Edits to an antibody Fv against a transglycosylase SLT domain-containing protein

The target, a transglycosylase SLT domain-containing protein, has the sequence: MGITPAYGYNPNIESYKLYAHMKLLNDKQYRCLVTLWNLESKWNPKADNPKSSAYGIPQLLNMSETNPYKQIDLGIKYITYHKIYKGDMCKALERHKKVGHY

The starting Fv, numbered sequentially along each chain, is: VH: QVQLVQSGAEVKKPGASVKVSCRASGYTFTDYDISWVRQAPGQGLEWMGWIIIKRRTTDYSQKLQGRVTMTTDTSTNTVYMELRTLQSDDTAVYYCARIKNGIDEDNYYSVLDVWGQGTTVTVSS VL: DVVMTQSPLSLPVTLGQPASISCRSSQSFDPEYDDPYLNWFQQGPGQSPRRLIYKASDRASGVPDRFSGSGSGTDFTLKISRVEAEDVGVYYCMQTLQKLRTFGGGTKVEIK

Structure prediction before any mutation:
């Protein structure tokens, strides 16, 4: 690790996923969220879309938050209060599979 | 009380630069970003760009790319907009307005909910 | 780029009568999933703009209920049910689609 870490490897990703799992406390919802944010950002808290204001793990618009755990909180909040998803991470994933975004 | 207070009017000659300040108060400075919008006399509103304060990054309109710079001073909760190589058609009122980062309580990307009072910049020879 | 087209450009109205302002977007929102990313701003003479409507239809704090917004897809409308003298000014729509922010050209409301 200290000599030549692999490009793009982030050893904290498992910690981010664990945090999300504890926030959801539901294995099906957790698995859907993990899949969704892997598609969006590969769980990279510094993922920066060059063509929009989408940023971070959840790829939310106008995201200026840099703390990965706060990004996760904001992403879960977005899905929770979304009028269609209503907290269903799997419904957000289904939208993404259909149209390429959630 | 949420407030954006801008610096005073400026008169400039073509080729000069202007730097307008926008001081925020009454809210947590890093919870919002700042956009700049200008309005030439008798004309509509033109989006210039914004600064993403926590990330210290900017996104400028393509028309102004290369001539505009936005910066912050977090110790004074202030954003600056500098426009270089001024021409007469840069004569306008310049407004700052805030953009909520992420989503608000209504699960919506709140934009331009609070505006500064405007700063008149006149460019004349 | 998303182009926002307002009509009319000038709208003379009689006090107490309704007024209607149209805003058309060159790109459509998905009305099933997306909140309408459409805002309305009011700018009185010599004043800063203020936000009037967000989410196409929700009034901002302190905005009288005579103002209402509607629409989806590409077509949006701001209505004033009974125009008052204080309503004079220029009204702007603005889109905040995920990739681009643009204003309409403005509609000037005047009392005739």
């Amino acid at each position: 690790m200290g000599i030549t870490p692999a490009y793009g490897y982030n050893p904290n990703i498992e910690s981010y996923k664990l945090y999300a799992h504890m926030k959801l406390l539901n294995d099906k919802q957790y698995r859907c969220l993990v899949t969704l944010w892997n598609l969006e950002s590969k769980w990279n808290p510094k993922a920066d879309n060059p063509k929009s204001s989408a940023y971070g793990i959840p790829q939310l618009l106008n995201m200026s938050e840099t703390n990965p755990y706060k990004q996760i909180d904001l992403g879960i909040k977005y899905i929770t209060y979304h009028k269609i998803y209503k907290g269903d991470m799997c419904k957000a994933l289904e939208r993404h599979k259909k149209v390429g975004h959630y | 009380q949420v407030q954006l207070v801008q610096s005073g009017a400026e008169v400039k000659k073509p080729g000069a630069s202007v730097k307008v300040s926008c001081r925020a108060s009454g809210y947590t400075f890093t919870d919002y970003d700042i956009s700049w919008v200008r309005q030439a006399p008798g004309q509509g509103l033109e989006w210039m760009g914004w600064i993403i304060i926590k990330r210290r990054t900017t996104d400028y309109s393509q028309k102004l790319q290369g001539r505009v710079t936005m910066t912050t001073d977090t110790s004074t909760n202030t954003v600056y907009m500098e426009l270089r190589t001024l021409q007469s058609d840069d004569t306008a009122v310049y407004y700052c307005a805030r953009i909520k980062n992420g989503i608000d309580e209504d699960n919506y990307y709140s934009v331009l909910d609070v505006w500064g009072q405007g700063t008149t910049v006149t460019v004349s020879s | 780029d998303v182009v926002m087209t307002q009509s009319p450009l000038s709208l003379p109205v009689t006090l107490g009568q309704p007024a209607s302002i149209s805003c058309r977007s060159s790109q459509s929102f998905d009305p099933e999933y997306d909140d309408p990313y459409l805002n309305w701003f009011q700018q009185g003479p010599g004043q800063s703009p203020r936000r009037l409507i967000y989410k196409a239809s929700d009034r901002a704090s302190g905005v009288p209920d005579r103002f209402s917004g509607s629409g989806s897809g590409t077509d949006f409308t701001l209505k004033i049910s009974r125009v008052e003298a204080e309503d004079v000014g220029v009204y702007y729509c603005m889109q905040t689609l995920q990739k681009l922010r643009t204003f309409g050209g403005g509609t000037k409301v005047e009392i005739k």

All structures and binding effects described here are computed, and none has been measured.

Trial 1 combines heavy Arg55Trp in CDR-H2 with heavy Lys100Glu in CDR-H3, and the pair is inferior to the starting design by the score. Neither version can be placed reliably on the target, so no contacts explain the difference. The starting design remains the current lead.

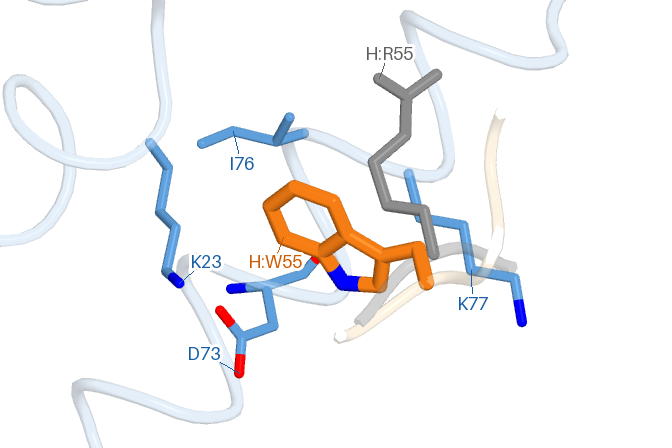
Heavy Arg55Trp is shown near target Lys23, Asp73, Ile76 and Lys77, with the old binder overlaid on the new model, the old side chain in gray, the new one in orange and target residues in blue. The close-ups each come from a single predicted structure, whose polar contacts are dashed; the text follows the consensus of the predictions, so the two can differ.

In trial 2, heavy Asn107Asp has a negative predicted effect. The edit adds a negative charge to CDR-H3 with little change in shape. The binding arrangement is still uncertain, which leaves no basis for a structural explanation, and Asn107 is retained.

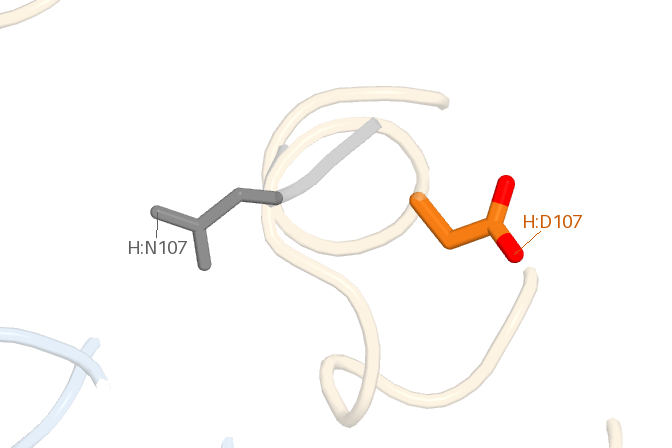
Heavy Asn107Asp is shown with the old binder overlaid on the new model and no target residue near enough to draw.

Trial 3 makes light Arg101Lys, which is predicted to be highly advantageous. The Fv now takes a well-defined position, with Lys101 in CDR-L3 hydrogen bonding to Asn62 in a target loop. Both side chains are positively charged, so the difference probably lies in shape: the compact amine of lysine may fit beside Asn62 where the broad guanidinium of arginine does not. This design becomes the current lead.

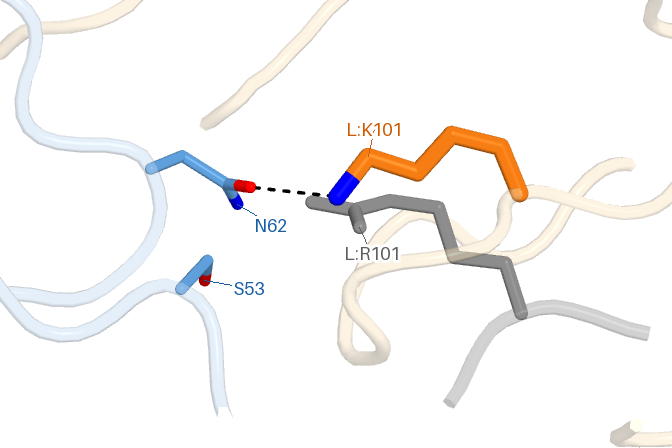
Light Arg101Lys is shown with target Ser53 and Asn62.

Trial 4 pairs heavy Thr58Ala with light Pro36Gln, and the result is superior by the score. Neither position, in CDR-H2 and CDR-L1 respectively, touches the target consistently before or after. Nearby, light Tyr33 exchanges a backbone hydrogen bond to target His82 for a hydrogen bond to target Arg95, and light Asp35 gains a salt bridge with target Lys83. Removing proline may let CDR-L1 settle differently, but the effects of the two edits cannot be separated. Both are carried forward.

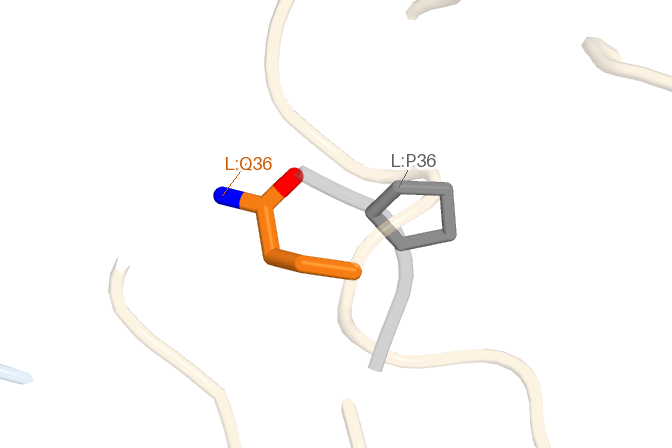
Light Pro36Gln is shown with no target residue near enough to draw.

Light Tyr33Phe, in trial 5, is predicted to be tolerated, with essentially no change. Phenylalanine lies against target His82, Ile84, Tyr85 and Arg95 just as tyrosine does. The hydrogen bond to Arg95 goes with the hydroxyl, and the bridge from light Asp35 to target Lys83 also lapses. The ring therefore seems to matter more than these polar contacts. The current lead keeps Tyr33.

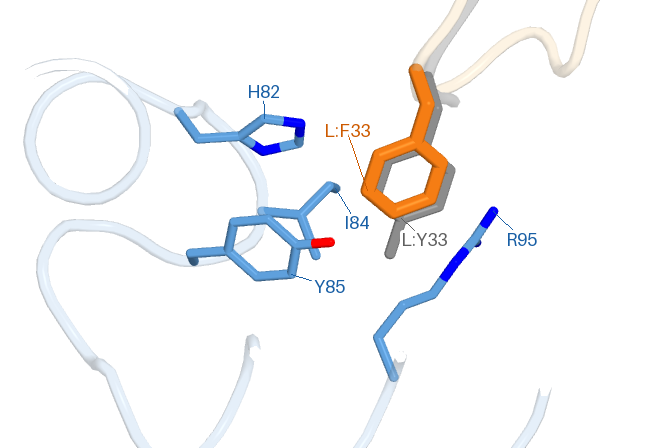
Light Tyr33Phe is shown with target His82, Ile84, Tyr85 and Arg95.

For heavy Trp50Ile in trial 6, the predicted effect is negative. The CDR-H2 tryptophan rests against target Asn62, whereas isoleucine makes no lasting contact. CDR-H3 loosens too: heavy Asn101 and Tyr108 lose hydrogen bonds to the backbone of target Asn62 and Leu61 respectively, and heavy Ile103 leaves target Lys77. The broad indole probably supports this target loop in a way that a short branched side chain cannot. Trp50 stays.

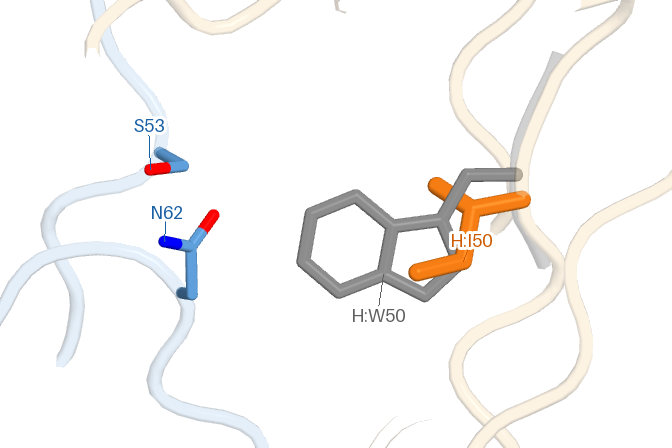
Heavy Trp50Ile is shown with target Ser53 and Asn62.

Trial 7 introduces light Tyr33Trp and is inferior to the current lead by the score. Tryptophan keeps contact with target Ile84, Tyr85 and Arg95 and reaches Lys91, but gives up His82 and the hydrogen bond to Arg95. Neighboring light Glu32 also loses its packing against target Ile84. The larger ring system may sit less comfortably in this patch, and the edit is dropped.

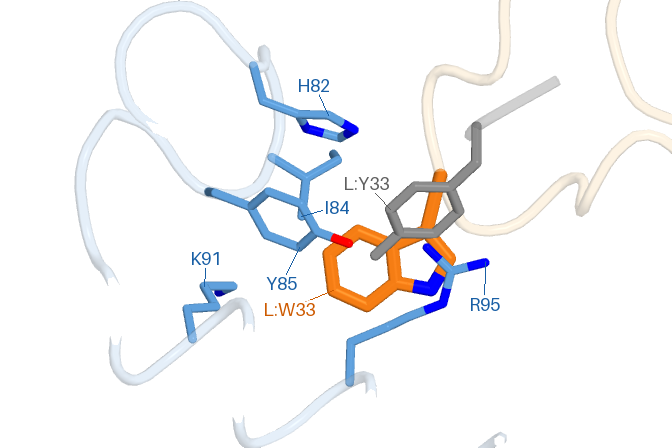
Light Tyr33Trp is shown with target His82, Ile84, Tyr85, Lys91 and Arg95.

In trial 8, light Lys101Leu is predicted to be severely damaging. Leucine cannot supply the hydrogen bond that lysine donates to target Asn62, and the Fv no longer has a dependable position on the target. Together with the arginine of the starting design, this suggests that the site needs both a polar tip and a suitable shape. Lys101 is kept.

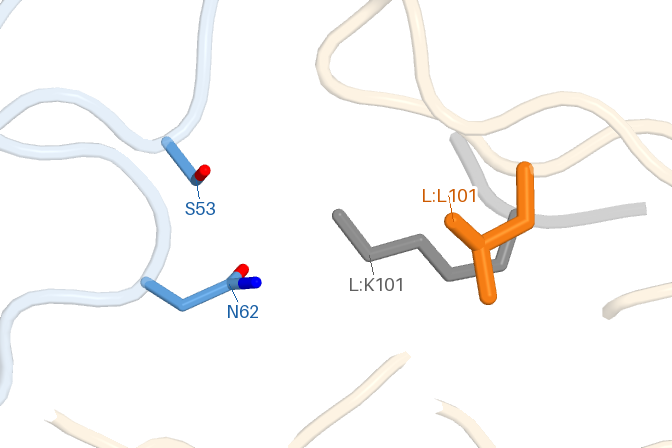
Light Lys101Leu is shown with target Ser53 and Asn62.

Trial 9 joins light Tyr33Val to light Lys99Glu, with a strongly negative predicted effect. In the current lead, Tyr33 covers the patch around target Ile84, while Lys99 in CDR-L3 hydrogen bonds to the backbone of target Pro50 and leans on Ser52. After the edits, no reliable complex emerges. Valine lacks the reach of a ring, and glutamate cannot donate to a backbone carbonyl, so either could be responsible. Neither is kept.

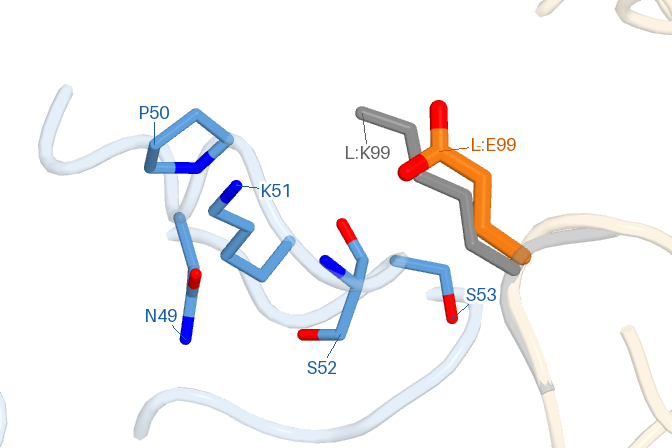
Light Lys99Glu is shown with target Asn49, Pro50, Lys51, Ser52 and Ser53.

Light Asp30Glu, the edit of trial 10, is predicted to be advantageous. Both acids form a salt bridge from CDR-L1 to Arg95 on a target helix. Meanwhile, light Tyr33 loses its hydrogen bond to that arginine, and light Asp35 loses its bridge to target Lys83. The longer side chain might meet Arg95 at a better angle, but the contacts do not account for the gain. Glu30 enters the current lead.

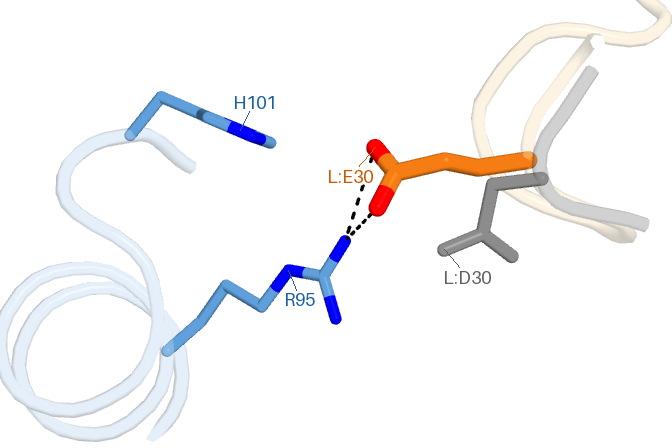
Light Asp30Glu is shown with target Arg95 and His101.

Trial 11 combines heavy Arg55Gln with light Tyr33Leu and is far inferior by the score. Arg55 forms a salt bridge with target Asp48, hydrogen bonds to the backbone of Met63, and lies along Tyr55, Ser64 and Thr66. The shorter, neutral glutamine retains only the Met63 bond and the Tyr55 contact. On the light chain, Leu33 reaches only target Ile84, abandoning His82, Tyr85 and Arg95. Both losses plausibly contribute, and both edits are discarded.

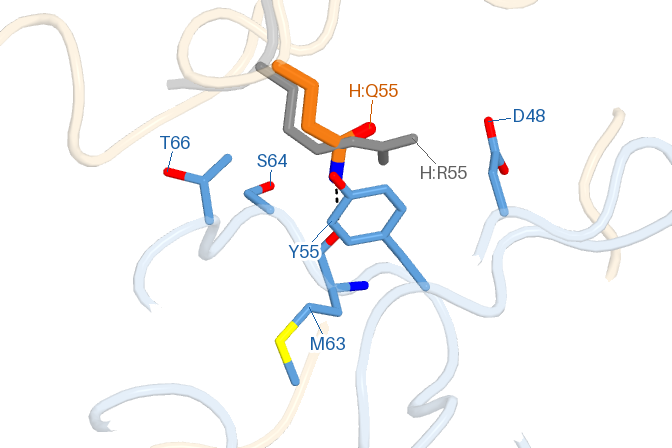
Heavy Arg55Gln is shown with target Asp48, Tyr55, Met63, Ser64 and Thr66.

Heavy Ser110Glu and light Tyr33Ile together, in trial 12, are predicted to be very damaging. Ser110 in CDR-H3 hydrogen bonds to target Asn62, whereas the longer, charged glutamate finds no stable partner. Ile33, like leucine, touches only target Ile84, suggesting that hydrophobicity cannot replace a flat ring. Heavy Ile103 also slips off target Lys77. The share due to each edit is unknown, and the current lead is unchanged.

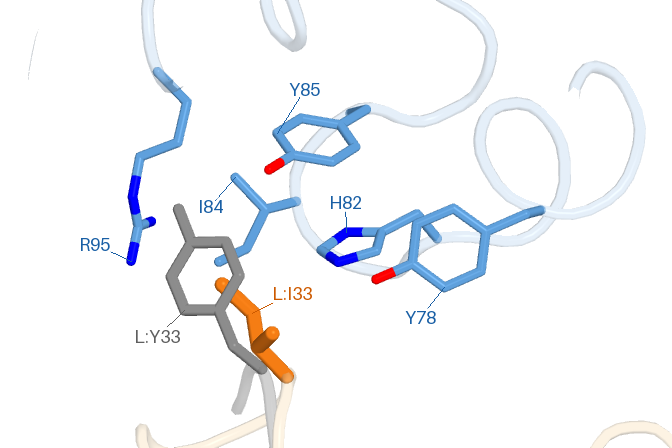
Light Tyr33Ile is shown with target Tyr78, His82, Ile84, Tyr85 and Arg95.

Trial 13 makes heavy Trp50His and light Tyr33Trp, and the predicted effect is large and negative. Trp33 here keeps the packing partners of tyrosine, but His50 fails to maintain contact with target Asn62. Heavy Ser110 loses its bond to Asn62, heavy Tyr108 leaves target Tyr78, and light Lys99 releases the backbone of target Pro50, although heavy Asn101 gains contact with target Ser64. The pattern points toward position 50, but Trp33 was unfavorable alone in trial 7 and may share the cost. Neither edit is retained.

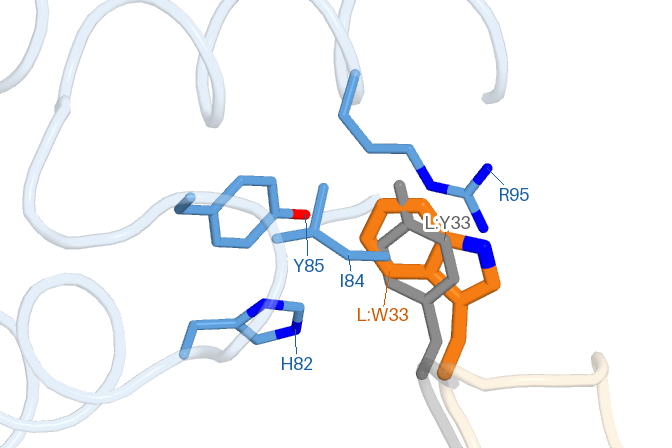
Light Tyr33Trp is shown with target His82, Ile84, Tyr85 and Arg95.

In trial 14, heavy Arg55Gly is far inferior to the current lead by the score. Glycine forfeits the salt bridge with target Asp48 and all contact with Tyr55, Met63, Ser64 and Thr66. Heavy Lys54 also leaves target Glu65, and heavy Asn101 loses its bond to the backbone of target Asn62. A new backbone hydrogen bond from heavy Ile103 to target Lys77 does not compensate. This single edit suggests that the long, charged side chain anchors CDR-H2, and Arg55 stays.

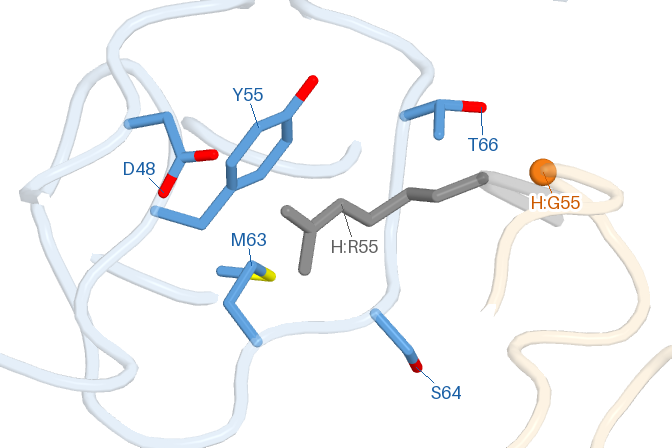
Heavy Arg55Gly is shown with target Asp48, Tyr55, Met63, Ser64 and Thr66.

Trial 15 makes light Thr96Ala, which is predicted to be strongly damaging. This CDR-L3 position hydrogen bonds to target Asn62 through its backbone, and alanine preserves that bond. The changes lie elsewhere. Heavy Asn101 and Ser110 lose their bonds to Asn62, and heavy Lys54 leaves target Glu65. In exchange, heavy Ile103 meets target Leu60, and the backbones of light Pro31 and Tyr33 bond to target Lys83 and His82 respectively. The threonine side chain may help shape the site around Asn62, and it is kept.

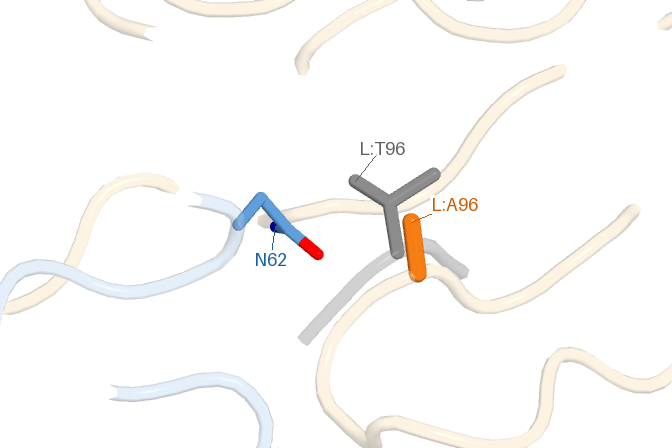
Light Thr96Ala is shown with target Asn62.

With heavy Lys100Gly in trial 16, the predicted effect is positive. Lysine has no persistent target contact, and glycine only grazes target Asn62. Adjacent heavy Asn101, however, trades its bond to the backbone of Asn62 for backbone-to-backbone hydrogen bonds with target Ser64 and Glu65. Heavy Tyr108 gains packing against target Met63, while heavy Ile103 leaves target Lys77 and Tyr78. Glycine probably gives CDR-H3 the room or flexibility to align with the target loop. It is carried forward.

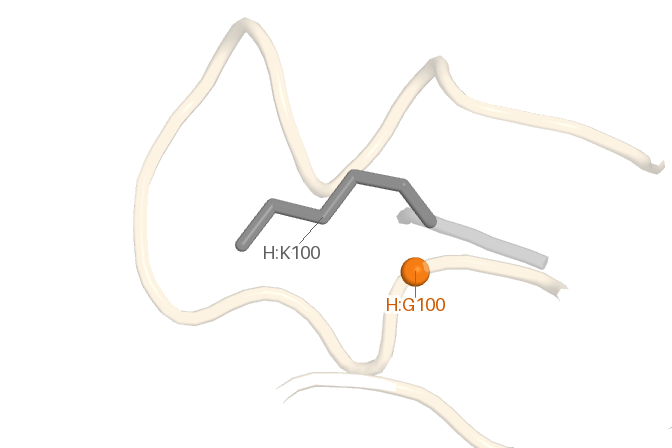
Heavy Lys100Gly is shown with no target residue near enough to draw.

Trial 17 pairs heavy Ile99Thr with light Glu30Asp and is superior by the score. Position 99 in CDR-H3 has no regular target contact in either form. Asp30 keeps the salt bridge to target Arg95, and light Asp35 regains its bridge to target Lys83. Because glutamate was favored over aspartate in trial 10, the gain may come from Thr99 or from the altered background, but no variant tests this. Both edits are adopted.

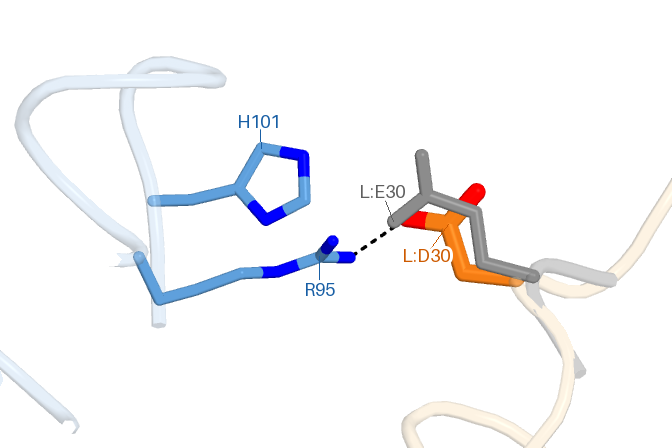
Light Glu30Asp is shown with target Arg95 and His101.

The design from trial 17 is the best overall, far superior to the start by the score and with a confidently modelled interface. It carries heavy Thr58Ala, Ile99Thr and Lys100Gly and light Pro36Gln and Arg101Lys, with light Asp30 restored. Its sequence is: VH: QVQLVQSGAEVKKPGASVKVSCRASGYTFTDYDISWVRQAPGQGLEWMGWIIIKRRTADYSQKLQGRVTMTTDTSTNTVYMELRTLQSDDTAVYYCARTGNGIDEDNYYSVLDVWGQGTTVTVSS VL: DVVMTQSPLSLPVTLGQPASISCRSSQSFDPEYDDQYLNWFQQGPGQSPRRLIYKASDRASGVPDRFSGSGSGTDFTLKISRVEAEDVGVYYCMQTLQKLKTFGGGTKVEIK

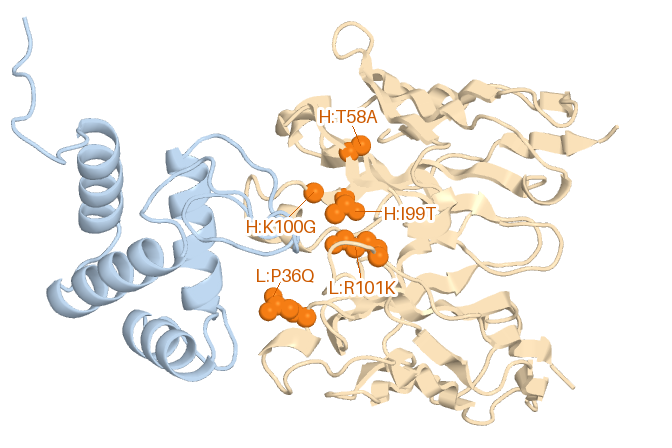
The final complex is shown with the target in pale blue, the binder in pale orange and side chains that differ from the start as orange spheres.

Against this target, the predictions favor a binder that surrounds Asn62. That calls for lysine at light 101, threonine at light 96 and the broad ring of tryptophan at heavy 50. Glycine at heavy 100 appears to help heavy Asn101 pair with the backbone of target Ser64 and Glu65. Heavy Arg55 supplies length and positive charge for target Asp48 and its surroundings. The final model also has heavy Lys54 bridging to target Glu65, light Lys99 bonding to the backbone of target Pro50, and heavy Tyr108 lying against target Leu61, Met63, Leu74 and Tyr78, although none of these was edited alone.

On the CDR-L1 side, the predictions favor tyrosine or phenylalanine at light 33, against target His82, Ile84, Tyr85 and Arg95. Acids flank this ring, with either aspartate or glutamate at light 30 meeting target Arg95, and light Glu32 and Asp35 meeting target Lys83. The predictions argue against arginine or leucine at light 101, alanine at light 96, smaller side chains at heavy 50 and 55, and tryptophan at light 33. Aliphatic residues at light 33 and glutamate at light 99 or heavy 110 also appear best avoided, though they were tested only alongside other edits.